Nanobody mutations against an HTH arsR-type domain-containing protein

The target was an HTH arsR-type domain-containing protein from Bacteria candidate phyla: MNNLQLHEQYLKVLASKKRLHILLYLRRNKLATVNELADAIDLKKQATSKHLRILRLAKIVKPNKKGLFVKYRLALPQEKMVRQVLSVIQ

The starting nanobody, numbered sequentially along its chain, was: QVQLQESGGGLVQPGGSLRLSCAASGLTFSNYEIGWFRQAPGKEREFVAMIVWISGYTDYADSVKGRFTISRDNGKNTVYLQMDSLKPEDTAVYYCAARNLFALGDFTAGAELSWGQGTQVTVSS

Backbone model:
Amino acid sequence: MNNLQLHEQYLKVLASKKRLHILLYLRRNKLATVNELADAIDLKKQATSKHLRILRLAKIVKPNKKGLFVKYRLALPQEKMVRQVLSVIQ
Amino acid sequence: QVQLQESGGGLVQPGGSLRLSCAASGLTFSNYEIGWFRQAPGKEREFVAMIVWISGYTDYADSVKGRFTISRDNGKNTVYLQMDSLKPEDTAVYYCAARNLFALGDFTAGAELSWGQGTQVTVSS
């Protein structure tokens, strides 16, 4: 897969206002539960979980299962395209 | 819309190995989940392994974990299933399946999957 195809693929994953909002929130707050993210982005829990699944399968976010609740964080190392997009849209 | 072609099935002795291939035509796998299901005679089709194309995220059924490895070749638009330490209970028709990453539901539940025609794997002495 050439570099341009890889960029296109990640841009499609990021092509959602709600997914971008999740990522900006996690950059600011480090960790969040599904309920905290749902409240922050003004979306129902179920719809928020579906966005988180897409981001998790793309390895952009990572769930933390330690403790009573699952909390999400930005994955490290983070995909370069994702870092660049987030640096621009602040 | 996605056309999937499996290959690599056959007859193998217990403990042997086979490598299945799934090639796509008509599109690239860019934002797809791709994987394998299998169906033994008289049983329901069951999840075996999956890979998320863009990230390389993988998941396996417990029954094959440690013995089977799913991988991809971006240059050939192809997904592979390396099957090692094969057992008679692995005998089944193996189906390649693909789904858009943005589809609702879990890949393992079989919703909204495109299917290949299947390839027979037989593990017998």

All structures and effects described here came from computation, not experiment.

Round 1. The S55D variant was predicted to be less able to bind the target. In CDR2, S55 had hydrogen-bonded to the backbone of target L57 and lain against A58 and K59. Aspartate cannot donate a side-chain hydrogen bond, which may explain why the variant found no reliable binding mode. The parent sequence, meaning the best design so far, stayed unchanged.

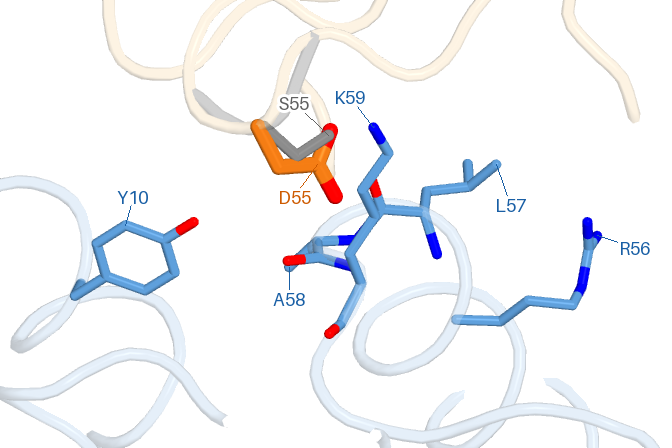
S55D (old side chain gray, new orange) overlaid on the parent pose, near target L57, A58 and K59 (blue). Throughout, dashed lines are the polar contacts of just the one model drawn; the text goes by what most predictions agree on, which may be fewer bonds.

Round 2. V52T+Y57W was likely a setback. Both CDR2 residues had rested on target L57, and the tyrosine had also hydrogen-bonded to target R56. Threonine added polarity and tryptophan removed a hydroxyl, but the variant's placement was uncertain and neither could be blamed individually.

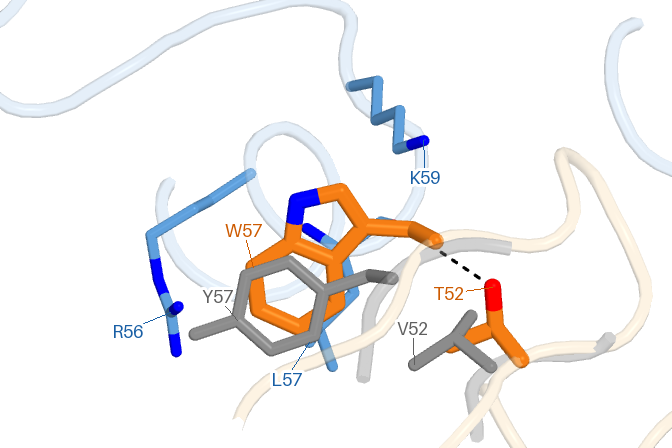
V52T+Y57W beside target R56, L57 and K59.

Round 3. In the model, L104I did not appreciably alter binding. This CDR3 leucine had packed against target K50, which isoleucine only grazed. The contact apparently mattered little, and the parent kept leucine.

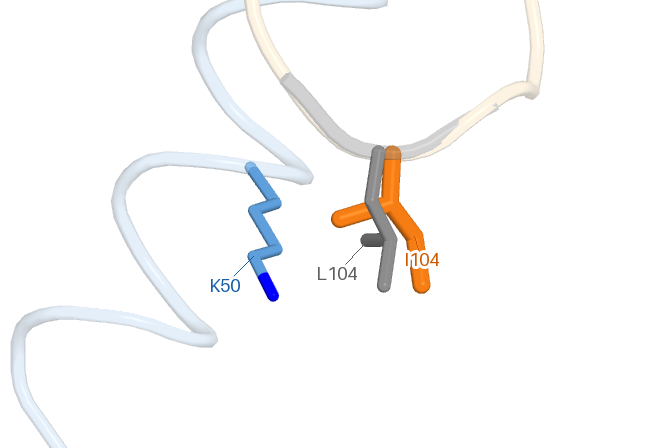
L104I beside target K50.

Round 4. Our model suggested that T28L+Y57P hindered recognition of the target. T28 in CDR1 had merely brushed target Q5, whereas Y57 had engaged target R56 and L57. No dependable pose emerged. Losing the tyrosine was a plausible cause, though the pair did not isolate it.

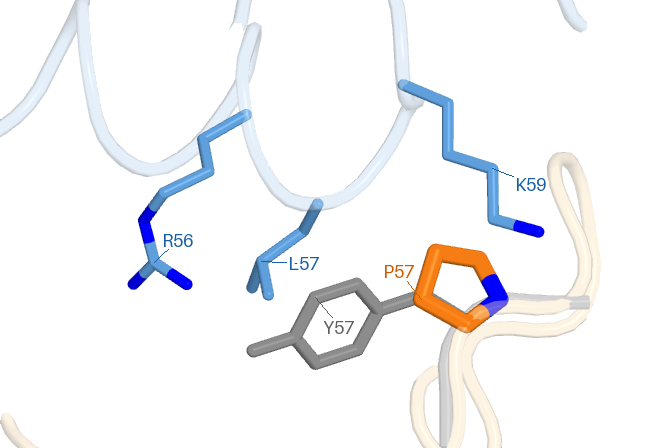
Y57P overlaid on the parent pose, near target R56, L57 and K59.

Round 5. The F102W variant was expected to bind less well. F102 in CDR3 had sat against the hydrophobic target residues V13 and I54. The tryptophan variant could not be positioned with confidence, perhaps because its double ring was too bulky there.

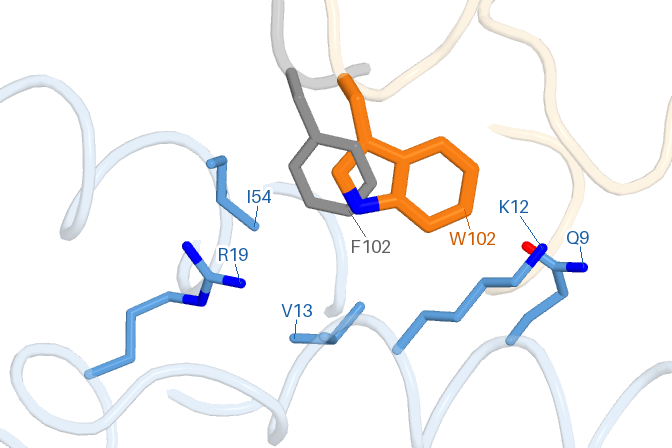
F102W among target V13, R19 and I54.

Round 6. S30Y was likely a wash. In CDR1, serine had touched target Q9, and tyrosine reached Q5 as well. Extra contact with these polar side chains seemed to add little, so serine stayed.

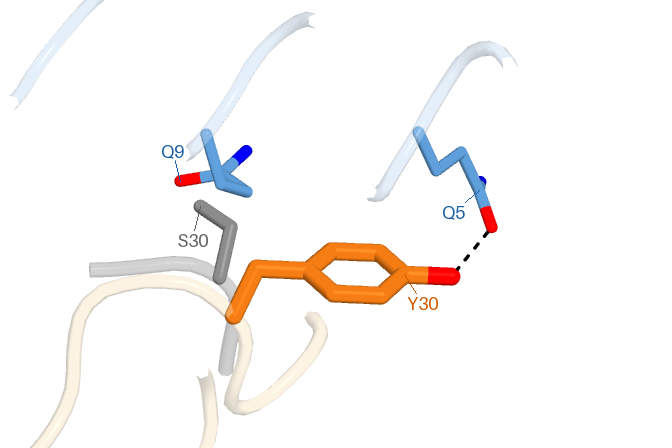
S30Y beside target Q5 and Q9.

Round 7. I54W boosted predicted binding. The CDR2 isoleucine had contacted only target Q9 and Y10, while tryptophan also covered M1, L6, V13 and A58. Its broad ring probably buried more of this largely hydrophobic patch. Binder Y57 gained packing on target R56, although S55 lost packing on target K59 and F102 on target V13. The variant became the parent sequence.

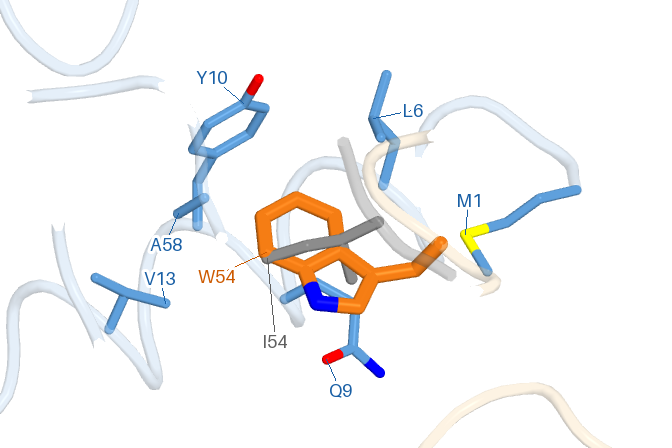
I54W among target M1, L6, Q9, Y10, V13 and A58.

Round 8. Our model suggested that S55G severely hindered recognition. Serine had hydrogen-bonded to the target backbone at L57 and, through its own backbone, to K59. Glycine lacks the hydroxyl and makes a loop more flexible, either of which could explain why no convincing pose was found.

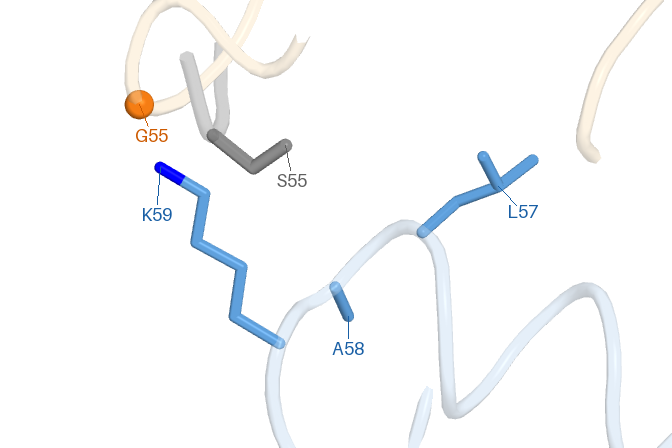
S55G beside target L57, A58 and K59.

Round 9. The F102Y variant was predicted to be better able to bind. Phenylalanine had packed on target I54, yet tyrosine held no consistent contact, and binder L101 lost its packing on target L57. The contacts did not explain the gain. Y102 entered the parent sequence.

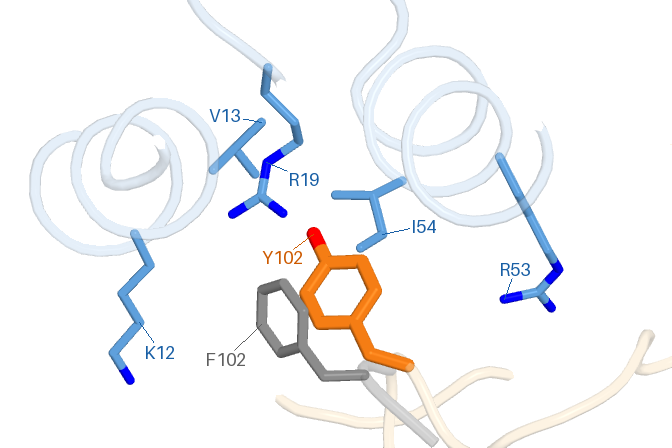
F102Y near target V13, R53 and I54.

Round 10. R99D was likely a major setback. R99 in CDR3 had lain near target R53, positive beside positive, so an acid might have seemed a better partner. However, aspartate made no lasting target contact, although binder L101 regained target L57. Arginine may have supported the loop's shape, but the contacts left the loss unexplained.

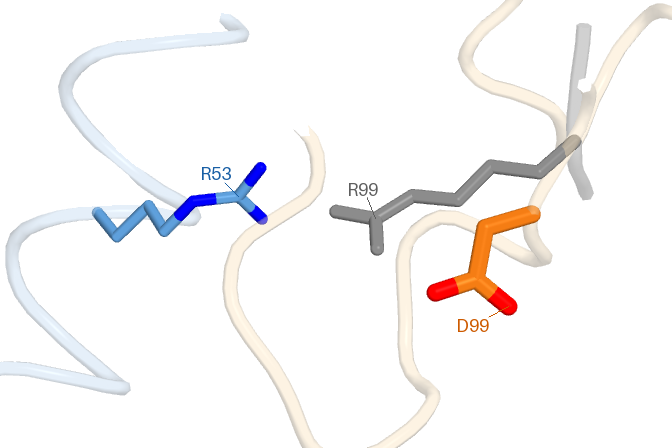
R99D near target R53.

Round 11. Y102F+L104I reduced modelled binding. Phenylalanine restored packing on target I54, while position 104 grazed target K50 with either side chain. Rounds 3 and 9 pointed to the loss of tyrosine as the likelier cause, and the parent kept Y102.

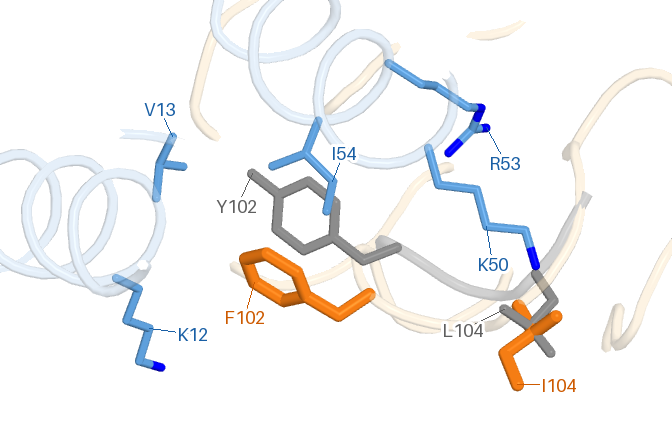
Y102F+L104I near target K50, R53 and I54.

Round 12. Our model suggested that S55G, now in the Y102 parent, greatly impaired recognition. Serine had still been bonded to the backbone of target L57 and packed on A58, and glycine again left the pose uncertain. The gain in CDR3 apparently could not compensate.

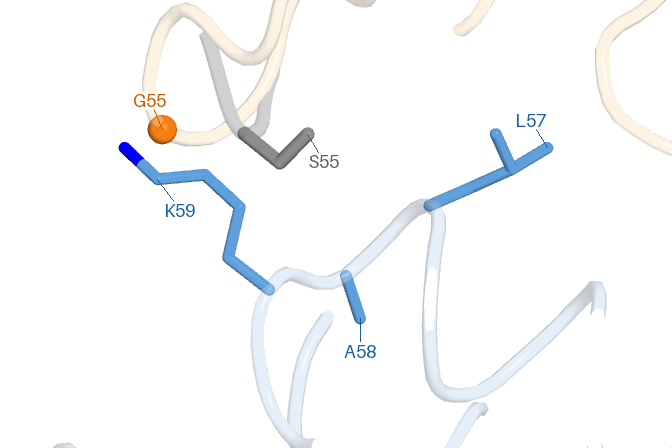
S55G overlaid on the parent pose, near target L57, A58 and K59.

Round 13. The Y57P variant was expected to be far less able to bind. Tyrosine had hydrogen-bonded to target R56 and lain across R56, L57 and K59. Proline offers neither an aromatic face nor a hydroxyl and may have distorted CDR2. No reliable pose emerged, and this time the substitution alone was sufficient.

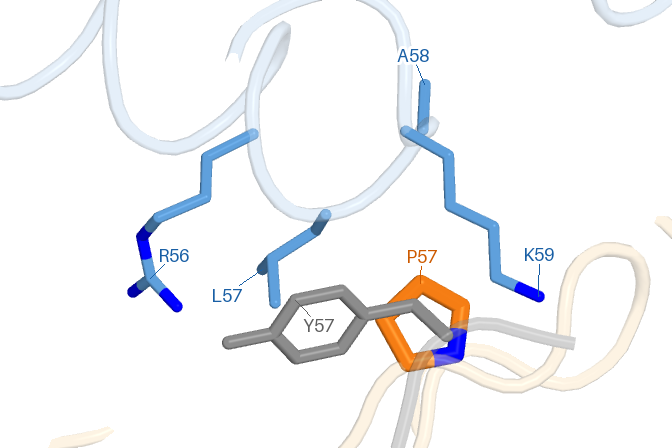
Y57P beside target R56, L57 and K59.

Round 14. G105T+T108R was likely an improvement. In CDR3, G105 had scarcely reached target R53, whereas the T105 backbone hydrogen-bonded to it. Binder A103 gained a similar bond, and Y102 packed on target L57. Position 108 had no stable contact before or after. The loop may have settled into a better shape, though neither mutation could be credited alone. Both joined the parent sequence.

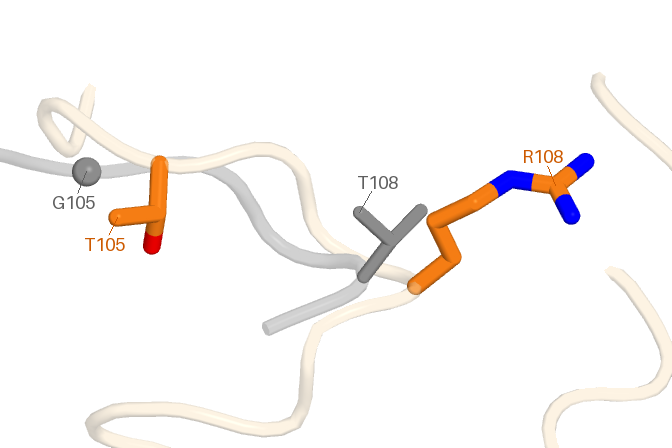
G105T+T108R, with no target residue close enough to show.

Round 15. L101M strengthened predicted binding. The CDR3 leucine had lacked a persistent contact, but methionine packed on target L57 and hydrogen-bonded through its backbone to R53. Binder E33 also gained packing on L57, while Y102 lost it and N31 lost a hydrogen bond to target Q9. The flexible, unbranched side chain probably fitted this surface better, and it was carried forward.

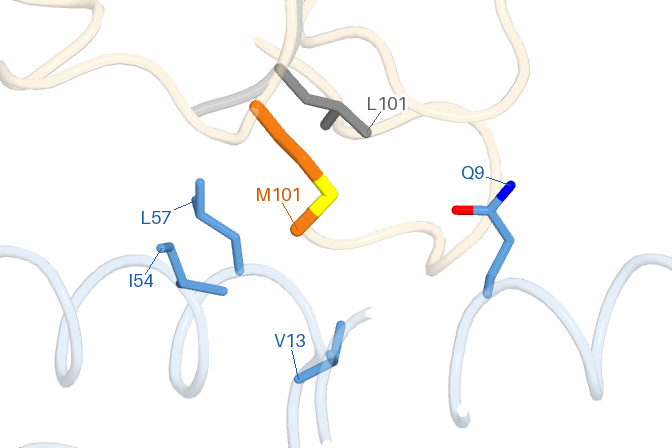
L101M near target V13, I54 and L57.

Round 16. Our model suggested that W54L hindered recognition. Leucine kept contact with target M1, Q9 and Y10 but gave up L6, V13 and A58. Binder S55 gained packing on target K59, but M101 lost target L57 and D106 lost its salt bridge to target R56. Like isoleucine, leucine seemed too small for the patch, so tryptophan stayed.

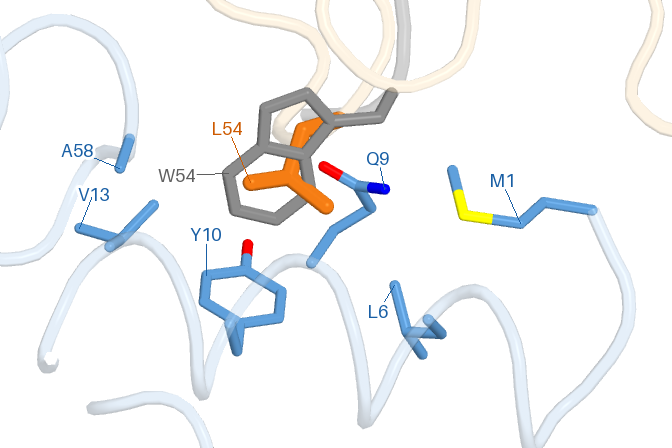
W54L among target M1, L6, Q9, Y10, V13 and A58.

Round 17. The S55G+R108T variant was predicted to bind much more weakly, and its placement was unreliable. S55 had been hydrogen-bonded to target L57 and K59, whereas R108 had held no regular contact. Rounds 8 and 12 suggested that glycine was enough to explain the loss, leaving the role of R108 unresolved.

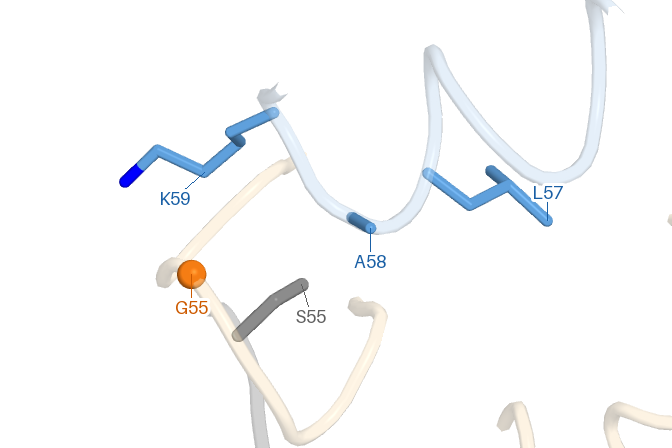
S55G overlaid on the parent pose, near target L57, A58 and K59.

Round 18. Y102D was likely a severe setback. In this parent, tyrosine had packed on target I54 and hydrogen-bonded to the backbone of V13. Aspartate kept neither contact, and binder E33 lost its packing on target L57. A short, charged side chain was probably ill suited to these hydrophobic neighbours.

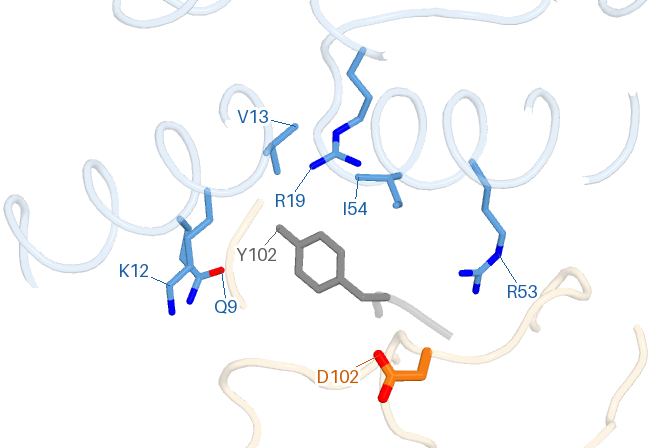
Y102D near target V13, R19 and I54.

Round 19. D106S left predicted binding about the same. The CDR3 aspartate had formed salt bridges with target R53 and R56, whereas serine only skimmed R53. Salt bridges can contribute little when water competes for the charges, which may have applied here. The parent kept D106.

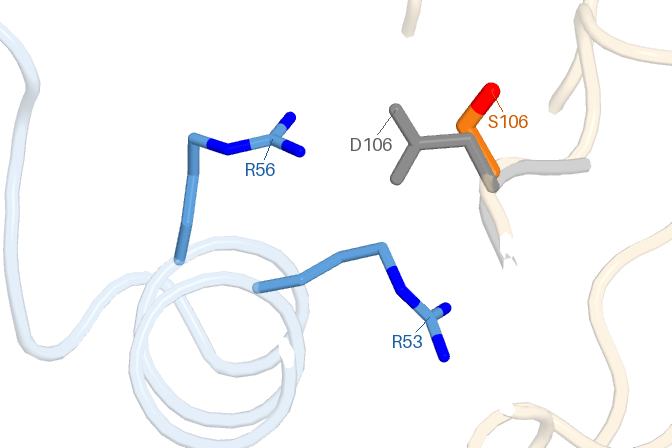
D106S beside target R53 and R56.

The best design carried I54W+L101M+F102Y+G105T+T108R and was predicted, with a confidently modelled interface, to bind far better than the start: QVQLQESGGGLVQPGGSLRLSCAASGLTFSNYEIGWFRQAPGKEREFVAMIVWWSGYTDYADSVKGRFTISRDNGKNTVYLQMDSLKPEDTAVYYCAARNMYALTDFRAGAELSWGQGTQVTVSS

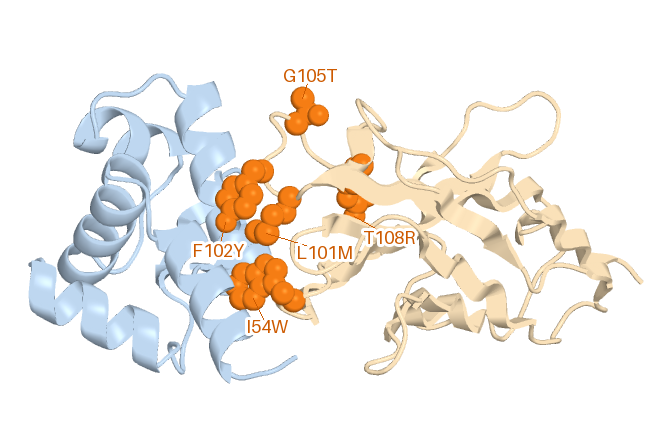
The final complex, with the target pale blue, the binder pale orange and the mutated side chains as orange spheres.

In CDR2, the predictions favored a large aromatic residue at 54, with tryptophan covering the target patch of M1, L6, Q9, Y10, V13 and A58. They also favored serine at 55, bonded to the target backbone, and tyrosine at 57, lying across target R56, L57 and K59.

In CDR3, they favored methionine at 101 against target L57 and tyrosine at 102 between target V13 and I54. T105 and R108 were supported only as a pair. Target R53 was held by the backbones of binder M101 and A103 and by salt bridges from E33 and D106, although D106 appeared dispensable. The substitutions tried at binder positions 30 and 104 made little difference.

The predictions argued against smaller aliphatic residues at binder position 54, glycine or aspartate at 55, proline at 57, and tryptophan or aspartate at 102. They also disfavored aspartate in place of R99, even beside the target's positively charged R53.